Designing a nanobody against a basic face of RelE

A protein surface crowded with lysine and arginine poses an awkward chemical problem. Its charges are mobile and well hydrated, so a partner has to repay the water it displaces while also finding something firm to rest on. Here that surface belonged to the addiction module toxin RelE from the Patescibacteria group, and the binder was a 113-residue nanobody. All structures and binding effects below are model predictions, and experiments might show otherwise.

Target sequence: MKLKIHYHRSNSGRNVISDYINLLDKKIQYEIYSFLKRFENDFHFRQYPHCKKITKDVFEIRIKIKDSYRILYGFIYNGAVVFLHIFKKKTNKIPKKDLKLAINRLKSYEQ

Starting nanobody: EVQLVESGGGVVQPGGSLRLSCVASRISLEDYDIAWYRQTPGNQRDWLATIESDGELYYADSVKGRFTVSRDNAKNTVYLQMNSLRPEDTALYYCRDWDGDYWGQGTLVTVSS

This is the structural model for those sequences.
Amino acid sequence: MKLKIHYHRSNSGRNVISDYINLLDKKIQYEIYSFLKRFENDFHFRQYPHCKKITKDVFEIRIKIKDSYRILYGFIYNGAVVFLHIFKKKTNKIPKKDLKLAINRLKSYEQ
Amino acid sequence: EVQLVESGGGVVQPGGSLRLSCVASRISLEDYDIAWYRQTPGNQRDWLATIESDGELYYADSVKGRFTVSRDNAKNTVYLQMNSLRPEDTALYYCRDWDGDYWGQGTLVTVSS
Repeated sequence: MKLKIHYHRSNSGRNVISDYINLLDKKIQYEIYSFLKRFENDFHFRQYPHCKKITKDVFEIRIKIKDSYRILYGFIYNGAVVFLHIFKKKTNKIPKKDLKLAINRLKSYEQ
Repeated sequence: EVQLVESGGGVVQPGGSLRLSCVASRISLEDYDIAWYRQTPGNQRDWLATIESDGELYYADSVKGRFTVSRDNAKNTVYLQMNSLRPEDTALYYCRDWDGDYWGQGTLVTVSS
């Protein structure tokens, strides 16, 4: 069954995920969006090694094209997923600032 | 770019064991997520196992309980211990930095009677 996907929007209403992706080379954009469609439609692409739990509530999608990209996501009510933050991985560990940003964004979906 | 060399492949009978090695130059493997893959002709590479830089271990269901990944930091080497080998384990085996672009030549494992 197809997973319901939401993209986090900033306070100004900007889609923070697509804004990042749309600045990349067109070929890389296509490859990232193709992977996200597989994530949405295929449970295999929601498991390690494609995805990993980072904290109690925050998970990462691992995308390797030419560069390594991470999308941090969480679950909201009704079993939907919200994509919280995207960044290019430059080190072996998720930077503290990127994780904090995703955690804070996820809190905005609490009732 | 991380460049890795696989070795230790060979011919073994069903039920046998082999230990594969993954070595690197110019980098410390303990700082990277190192994954093992295998490939049969005409197919995509299948992920088998990962040792992450923090020491966490992950295995594909197909090899869980038979394969063990480990790291020897003094030798800068990651190993894949393969036990209870079956004919369907016959493949070309690769190690790779999960985030890297490099694929080596691989090391061939043949399981046949």

Numbering runs sequentially along each chain, without an antibody scheme. The target offered Lys52, Arg62, Lys64, Ser68 and Arg70 on strands, and Tyr48, Pro49, His50, Lys66, Lys89 and Asn92 on loops. Every mutation was in the nanobody, and each candidate was built on and compared with the incumbent, the best design so far.

The first candidate combined E52Y, W98R and D101Y. In CDR2, Glu52 had hydrogen-bonded to target Tyr48 and formed salt bridges with Lys52 and Arg62. In CDR3, Trp98 had rested on target Pro49 and Arg62, and Asp101 had paired with Lys64. It scored far below the start, with no reliable pose. Removing acids while adding arginine probably suited this basic surface poorly.

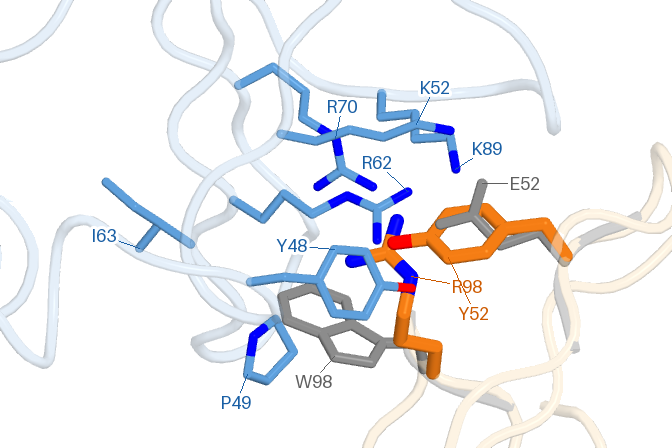
W98R and E52Y laid onto the starting pose near target Tyr48, Pro49, Lys52 and Arg62, with old side chains gray, new ones orange and target residues blue. In every panel, a dashed line is a polar contact in that particular model; the discussion ignores those that don't recur across predictions.

Next came Y32R, T50D and D99S. Tyr32 in CDR1 had grazed target Asn92, and Thr50 in CDR2 had leaned on Tyr48. Asp99 in CDR3 had hydrogen-bonded to target Ser68 and bridged Arg70 and Lys89. Computed binding fell sharply and the placement became uncertain. Serine cannot replace those salt bridges, though any of the three mutations could have contributed.

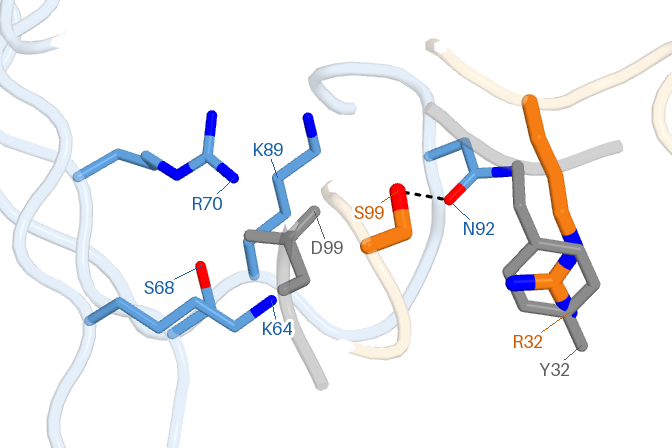
D99S and Y32R with target Ser68, Arg70, Lys89 and Asn92.

E30D, W98F and D101N changed a CDR1 residue without steady contacts, the ring over target Pro49 and Arg62, and the acid facing Lys64. This candidate scored above the start and became the incumbent. Asp30 still had no steady partner, Phe98 kept the packing, and Asn101 hydrogen-bonded to target Lys64 and the backbone of Lys66. A smaller ring and a neutral amide seemed adequate, but the gain could not be assigned to one mutation.

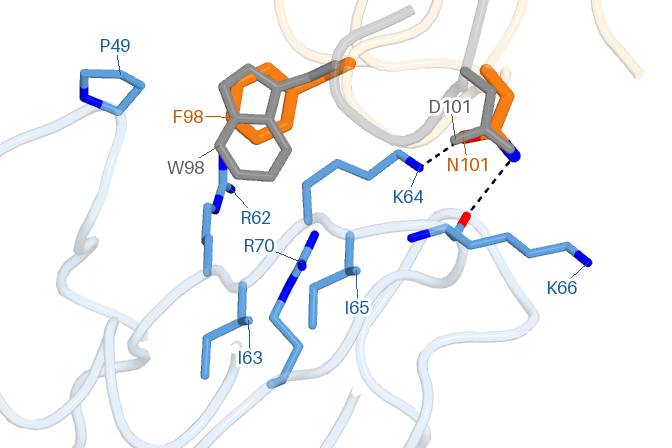
W98F and D101N with target Pro49, Arg62, Lys64 and Lys66.

Y58N, D99F and G100E followed. Tyr58 in CDR2 had packed against target Tyr48, Asp99 had held Ser68, Arg70 and Lys89, and Gly100 had brushed Lys64. The result scored far below the incumbent and lacked a convincing pose. An extra acid at 100 apparently could not make up for the rest.

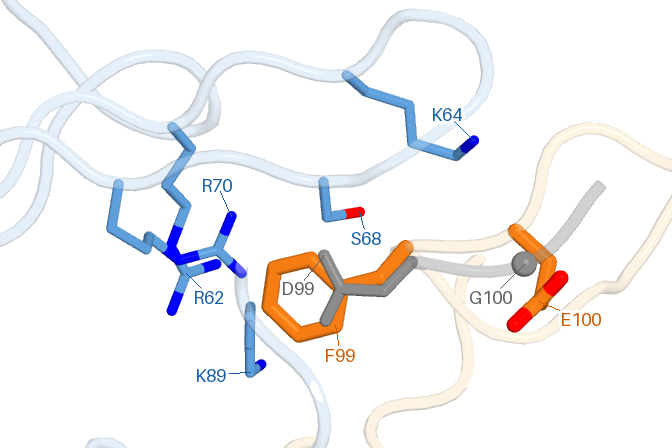
D99F and G100E overlaid on the incumbent's pose near target Lys64, Ser68, Arg70 and Lys89.

E52W and E56W replaced two CDR2 glutamates, both paired with target Lys52, the former also with Arg62. Computed binding went down steeply, and no arrangement could be trusted. Bulky neutral rings were probably poor substitutes for these charge partners.

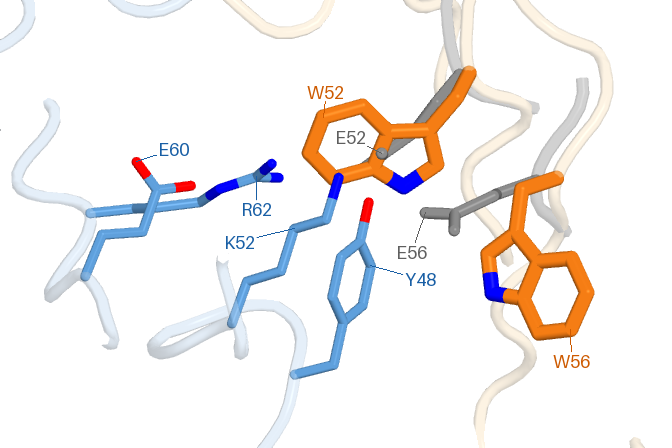
E52W and E56W overlaid on the incumbent's pose near target Tyr48, Lys52 and Arg62.

I34P altered a CDR1 residue with no steady contact, while F98Y added a hydroxyl to the ring on target Pro49 and Arg62. Computed binding went up, and both were carried forward. Tyr98 extended its packing to target His50 and Lys64 and hydrogen-bonded to His50 and the Arg62 backbone, while Asp99 gained a backbone hydrogen bond to Lys64. The binder's Asp31, Glu56 and Asn101 lost their links to target Asn92, Lys52 and Lys66, respectively. The hydroxyl was a plausible cause of the gain, although Pro34 may have shaped its loop without touching the target.

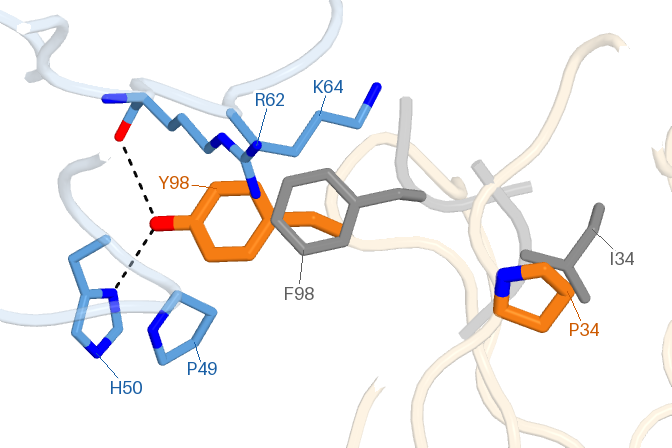
F98Y and I34P with target Pro49, His50, Arg62 and Lys64.

Y98R and D99Y replaced that tyrosine, seated by target Pro49 and His50, and the aspartate between Arg70 and Lys89. The pair scored far below the incumbent, without a dependable pose. Turning an acidic loop tip into a basic one probably invited repulsion.

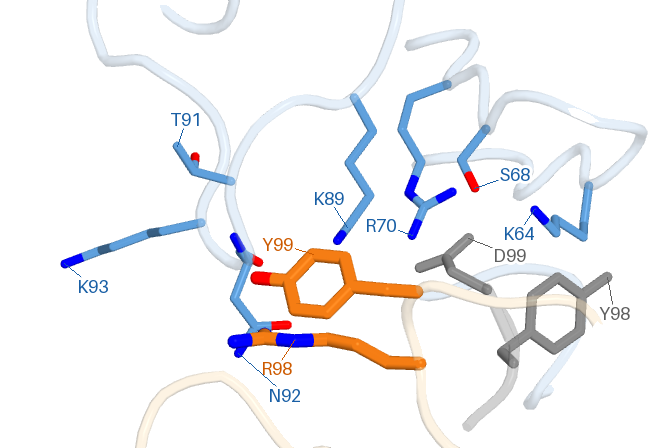
Y98R and D99Y overlaid on the incumbent's pose near target Lys64, Ser68, Arg70 and Lys89.

In D31N with N101D, the old Asp31 had only skimmed target Asn92, and Asn101 had hydrogen-bonded to Lys64. Computed binding was essentially unchanged, and the incumbent stayed. Asn31 remained marginal and Asp101 restored the salt bridge, suggesting that target Lys64 accepted either acid or amide.

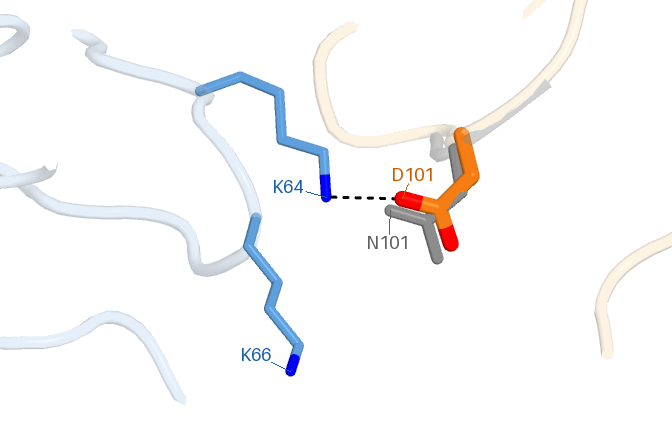
N101D with target Lys64 and Lys66.

Another candidate paired D33T with Y98D. Asp33 in CDR1, originally bridged to target Arg62, by now just grazed Asn92, while Tyr98 covered Pro49, His50, Arg62 and Lys64. Computed binding dropped heavily and the pose was unresolved. Even among basic residues, a short acid probably could not replace the ring's packing.

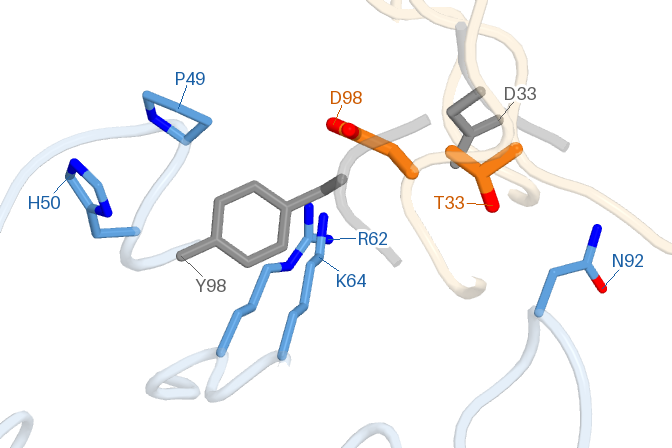
Y98D and D33T with target Pro49, His50, Arg62 and Asn92.

T50L enlarged the threonine against target Tyr48, and R96W replaced a CDR3 arginine with no steady target contact. This candidate scored far lower, with no credible placement. Leucine may have crowded Tyr48, or tryptophan may have disturbed CDR3; the contacts did not say which.

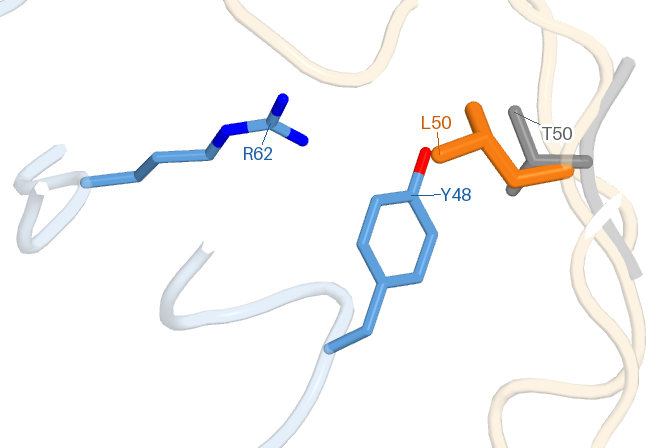
T50L overlaid on the incumbent's pose near target Tyr48 and Arg62.

D54N and L57I changed two CDR2 residues, neither in steady contact with the target. The candidate scored above the incumbent and replaced it. Asn54 lightly touched target Lys52, Ile57 remained out of contact, and Glu56 regained its salt bridge to Lys52. A subtle resettling of the loop may have helped, but the contacts explained little more.

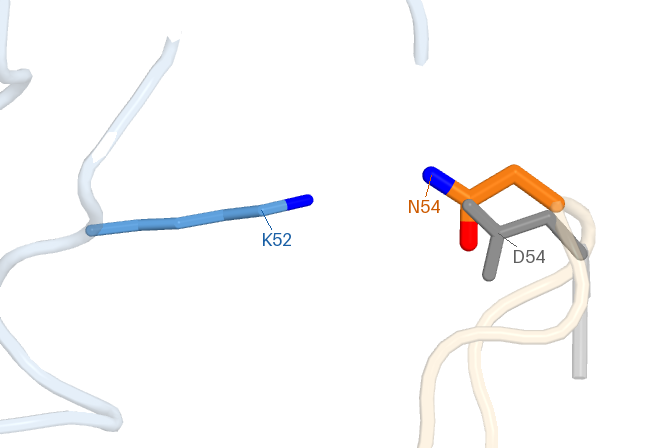
D54N with target Lys52.

E52Y, D99A and N101F then replaced the partners of target Lys52 and Arg62, of Arg70 and Lys89, and of Lys64, respectively. Down went computed binding, by a wide margin, and no firm pose emerged. Too many basic groups were probably left without polar partners.

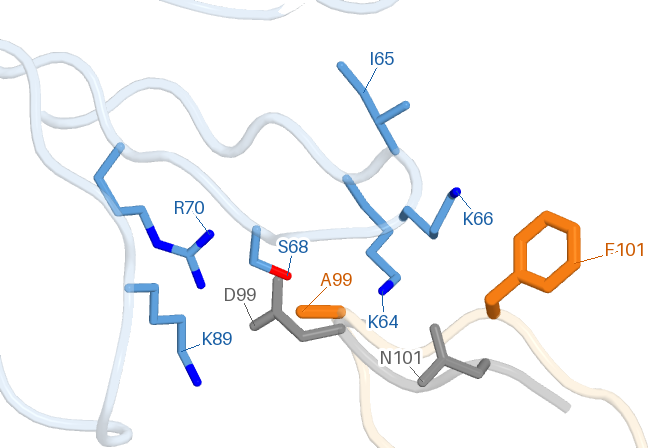
D99A and N101F overlaid on the incumbent's pose near target Lys64, Ser68, Arg70 and Lys89.

E52Y returned alongside G100A. Glu52 had engaged target Tyr48, Lys52 and Arg62, whereas Gly100 had scarcely reached Lys64. This too scored far below the incumbent, with its placement in doubt. The lost glutamate was the obvious suspect, although alanine might have strained a turn that needed glycine.

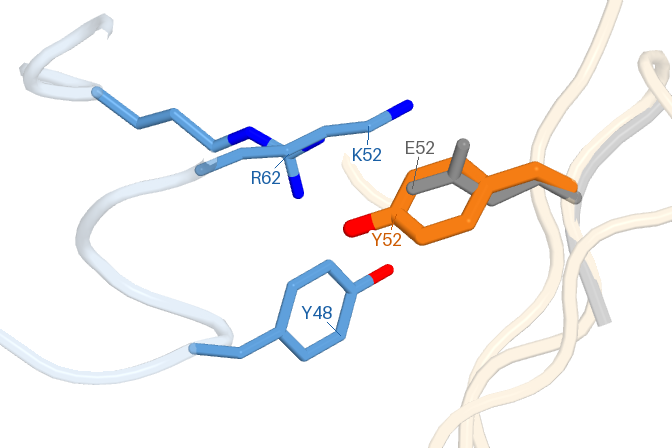
E52Y overlaid on the incumbent's pose near target Tyr48, Lys52 and Arg62.

Y98L and D99T replaced the ring bonded to target His50 and the acid bridging Arg70 and Lys89. Computed binding went far down, leaving no trustworthy pose. Threonine kept some polarity but no charge, which probably mattered here.

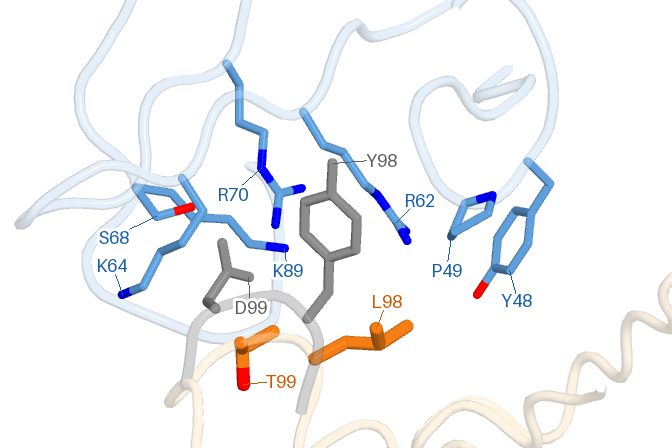
D99T and Y98L with target Pro49, Arg62, Arg70 and Lys89.

With N54Y and Y98H, the outgoing Asn54 had brushed target Lys52, and Tyr98 had lain against Pro49, His50 and Arg62. The candidate scored far below the incumbent and could not be placed reliably. Histidine may have been too polar for that patch, or the added bulk may have upset CDR2.

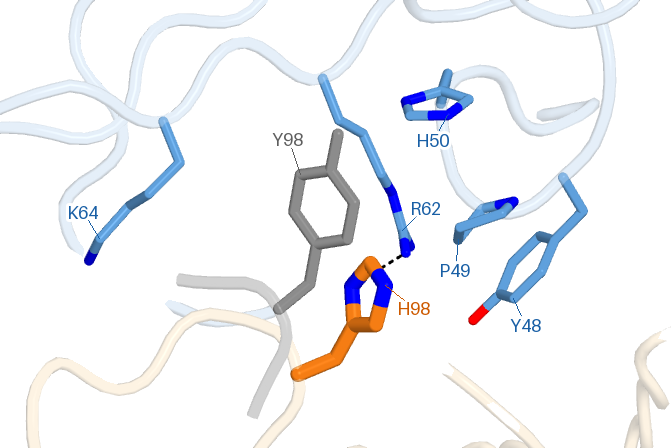
Y98H with target Tyr48, Pro49, His50 and Arg62.

E56Q neutralized a partner of target Lys52, and Y98I replaced the ring on Pro49, His50 and Arg62. The candidate scored about level with the incumbent, which was retained. Gln56 hardly touched Lys52, and Ile98 packed only against Arg62. The binder's Asp99 took over from Glu52 in bridging target Arg62, while packing between Glu52 and Tyr48 and between Asp99 and Lys89 was lost. This rearrangement may have compensated, and it suggested that a ring at 98 was not essential.

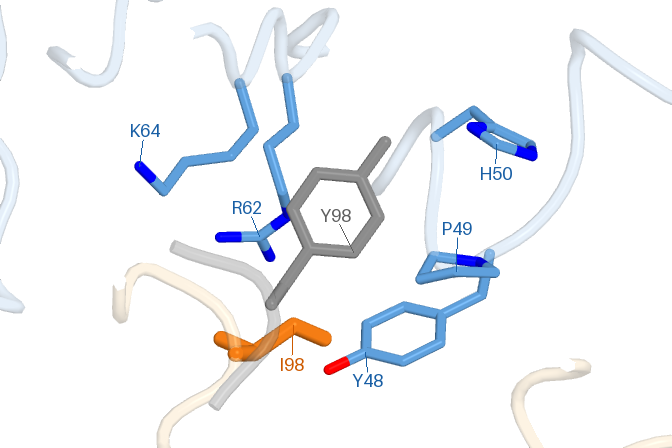
Y98I with target Tyr48, Pro49, His50 and Arg62.

S53V and Y98D removed a CDR2 hydrogen bond to target Asn92 and the tyrosine over Pro49, His50 and Arg62. Computed binding fell a long way, without a settled pose. Aspartate at 98 again looked unsuitable, though the loss of Ser53 could have shared the blame.

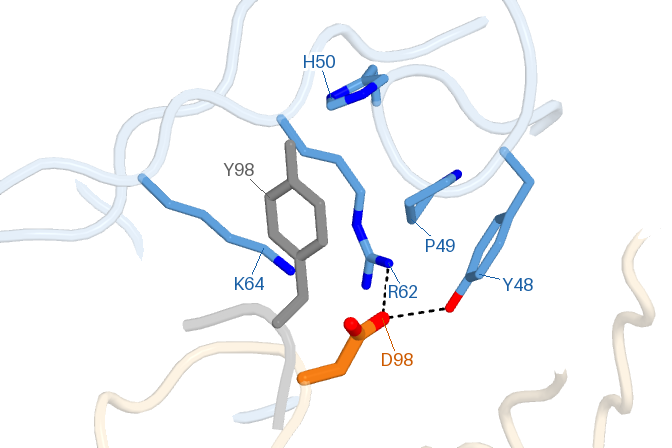
Y98D with target Tyr48, Pro49, His50 and Arg62.

S53Y and N101V replaced the side chains hydrogen-bonded to target Asn92 and Lys64. The candidate scored far below the incumbent, although it kept a pose. Tyr53 packed on target Asn92 and Lys93, Val101 only grazed Lys64, and the binder's Tyr98 lost its hold on His50. The new packing apparently did not repay the lost hydrogen bonds.

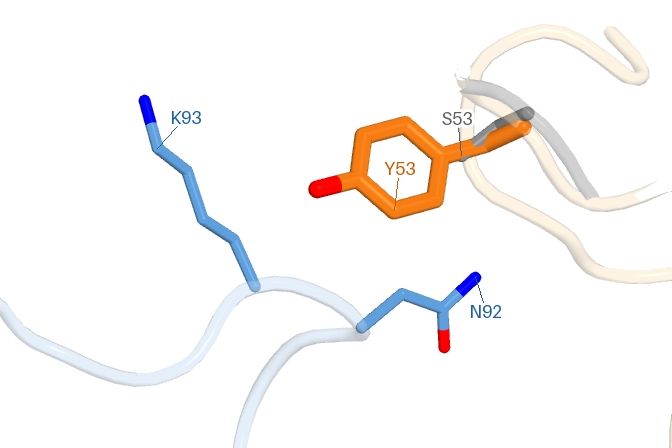
S53Y with target Asn92 and Lys93.

The best design was therefore the incumbent established by D54N and L57I, carrying E30D, I34P, D54N, L57I, W98Y and D101N relative to the start. It scored far above the starting nanobody, although its predicted interface was only moderately confident.

Final nanobody: EVQLVESGGGVVQPGGSLRLSCVASRISLDDYDPAWYRQTPGNQRDWLATIESNGEIYYADSVKGRFTVSRDNAKNTVYLQMNSLRPEDTALYYCRDYDGNYWGQGTLVTVSS

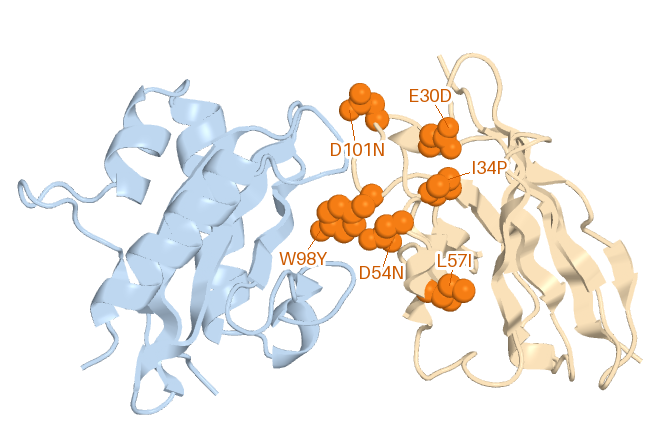
The final complex, with the target pale blue, the binder pale orange and side chains that differ from the start as orange spheres.

The predictions favored well-placed acids beside a modest packing surface. The binder's Glu52 served target Lys52 and Arg62, and its Asp99 served Ser68, Arg70 and Lys89. Every candidate lacking either scored far lower, though always with other mutations present. The binder's Trp47, Thr50 and Tyr58 enclosed target Tyr48, while position 98 favored a largely hydrophobic side chain, with tyrosine also able to hydrogen-bond to target His50.

At the edges, the predictions favored asparagine or aspartate at 101 for target Lys64, and a small polar Ser53 for target Asn92, which the backbones of Asp30 and Asp31 also reached. The charge on Glu56 appeared dispensable. They argued against a charged residue at 98, added arginine facing this basic surface, and trading the binder's central acids or hydrogen-bonding side chains for hydrophobic bulk.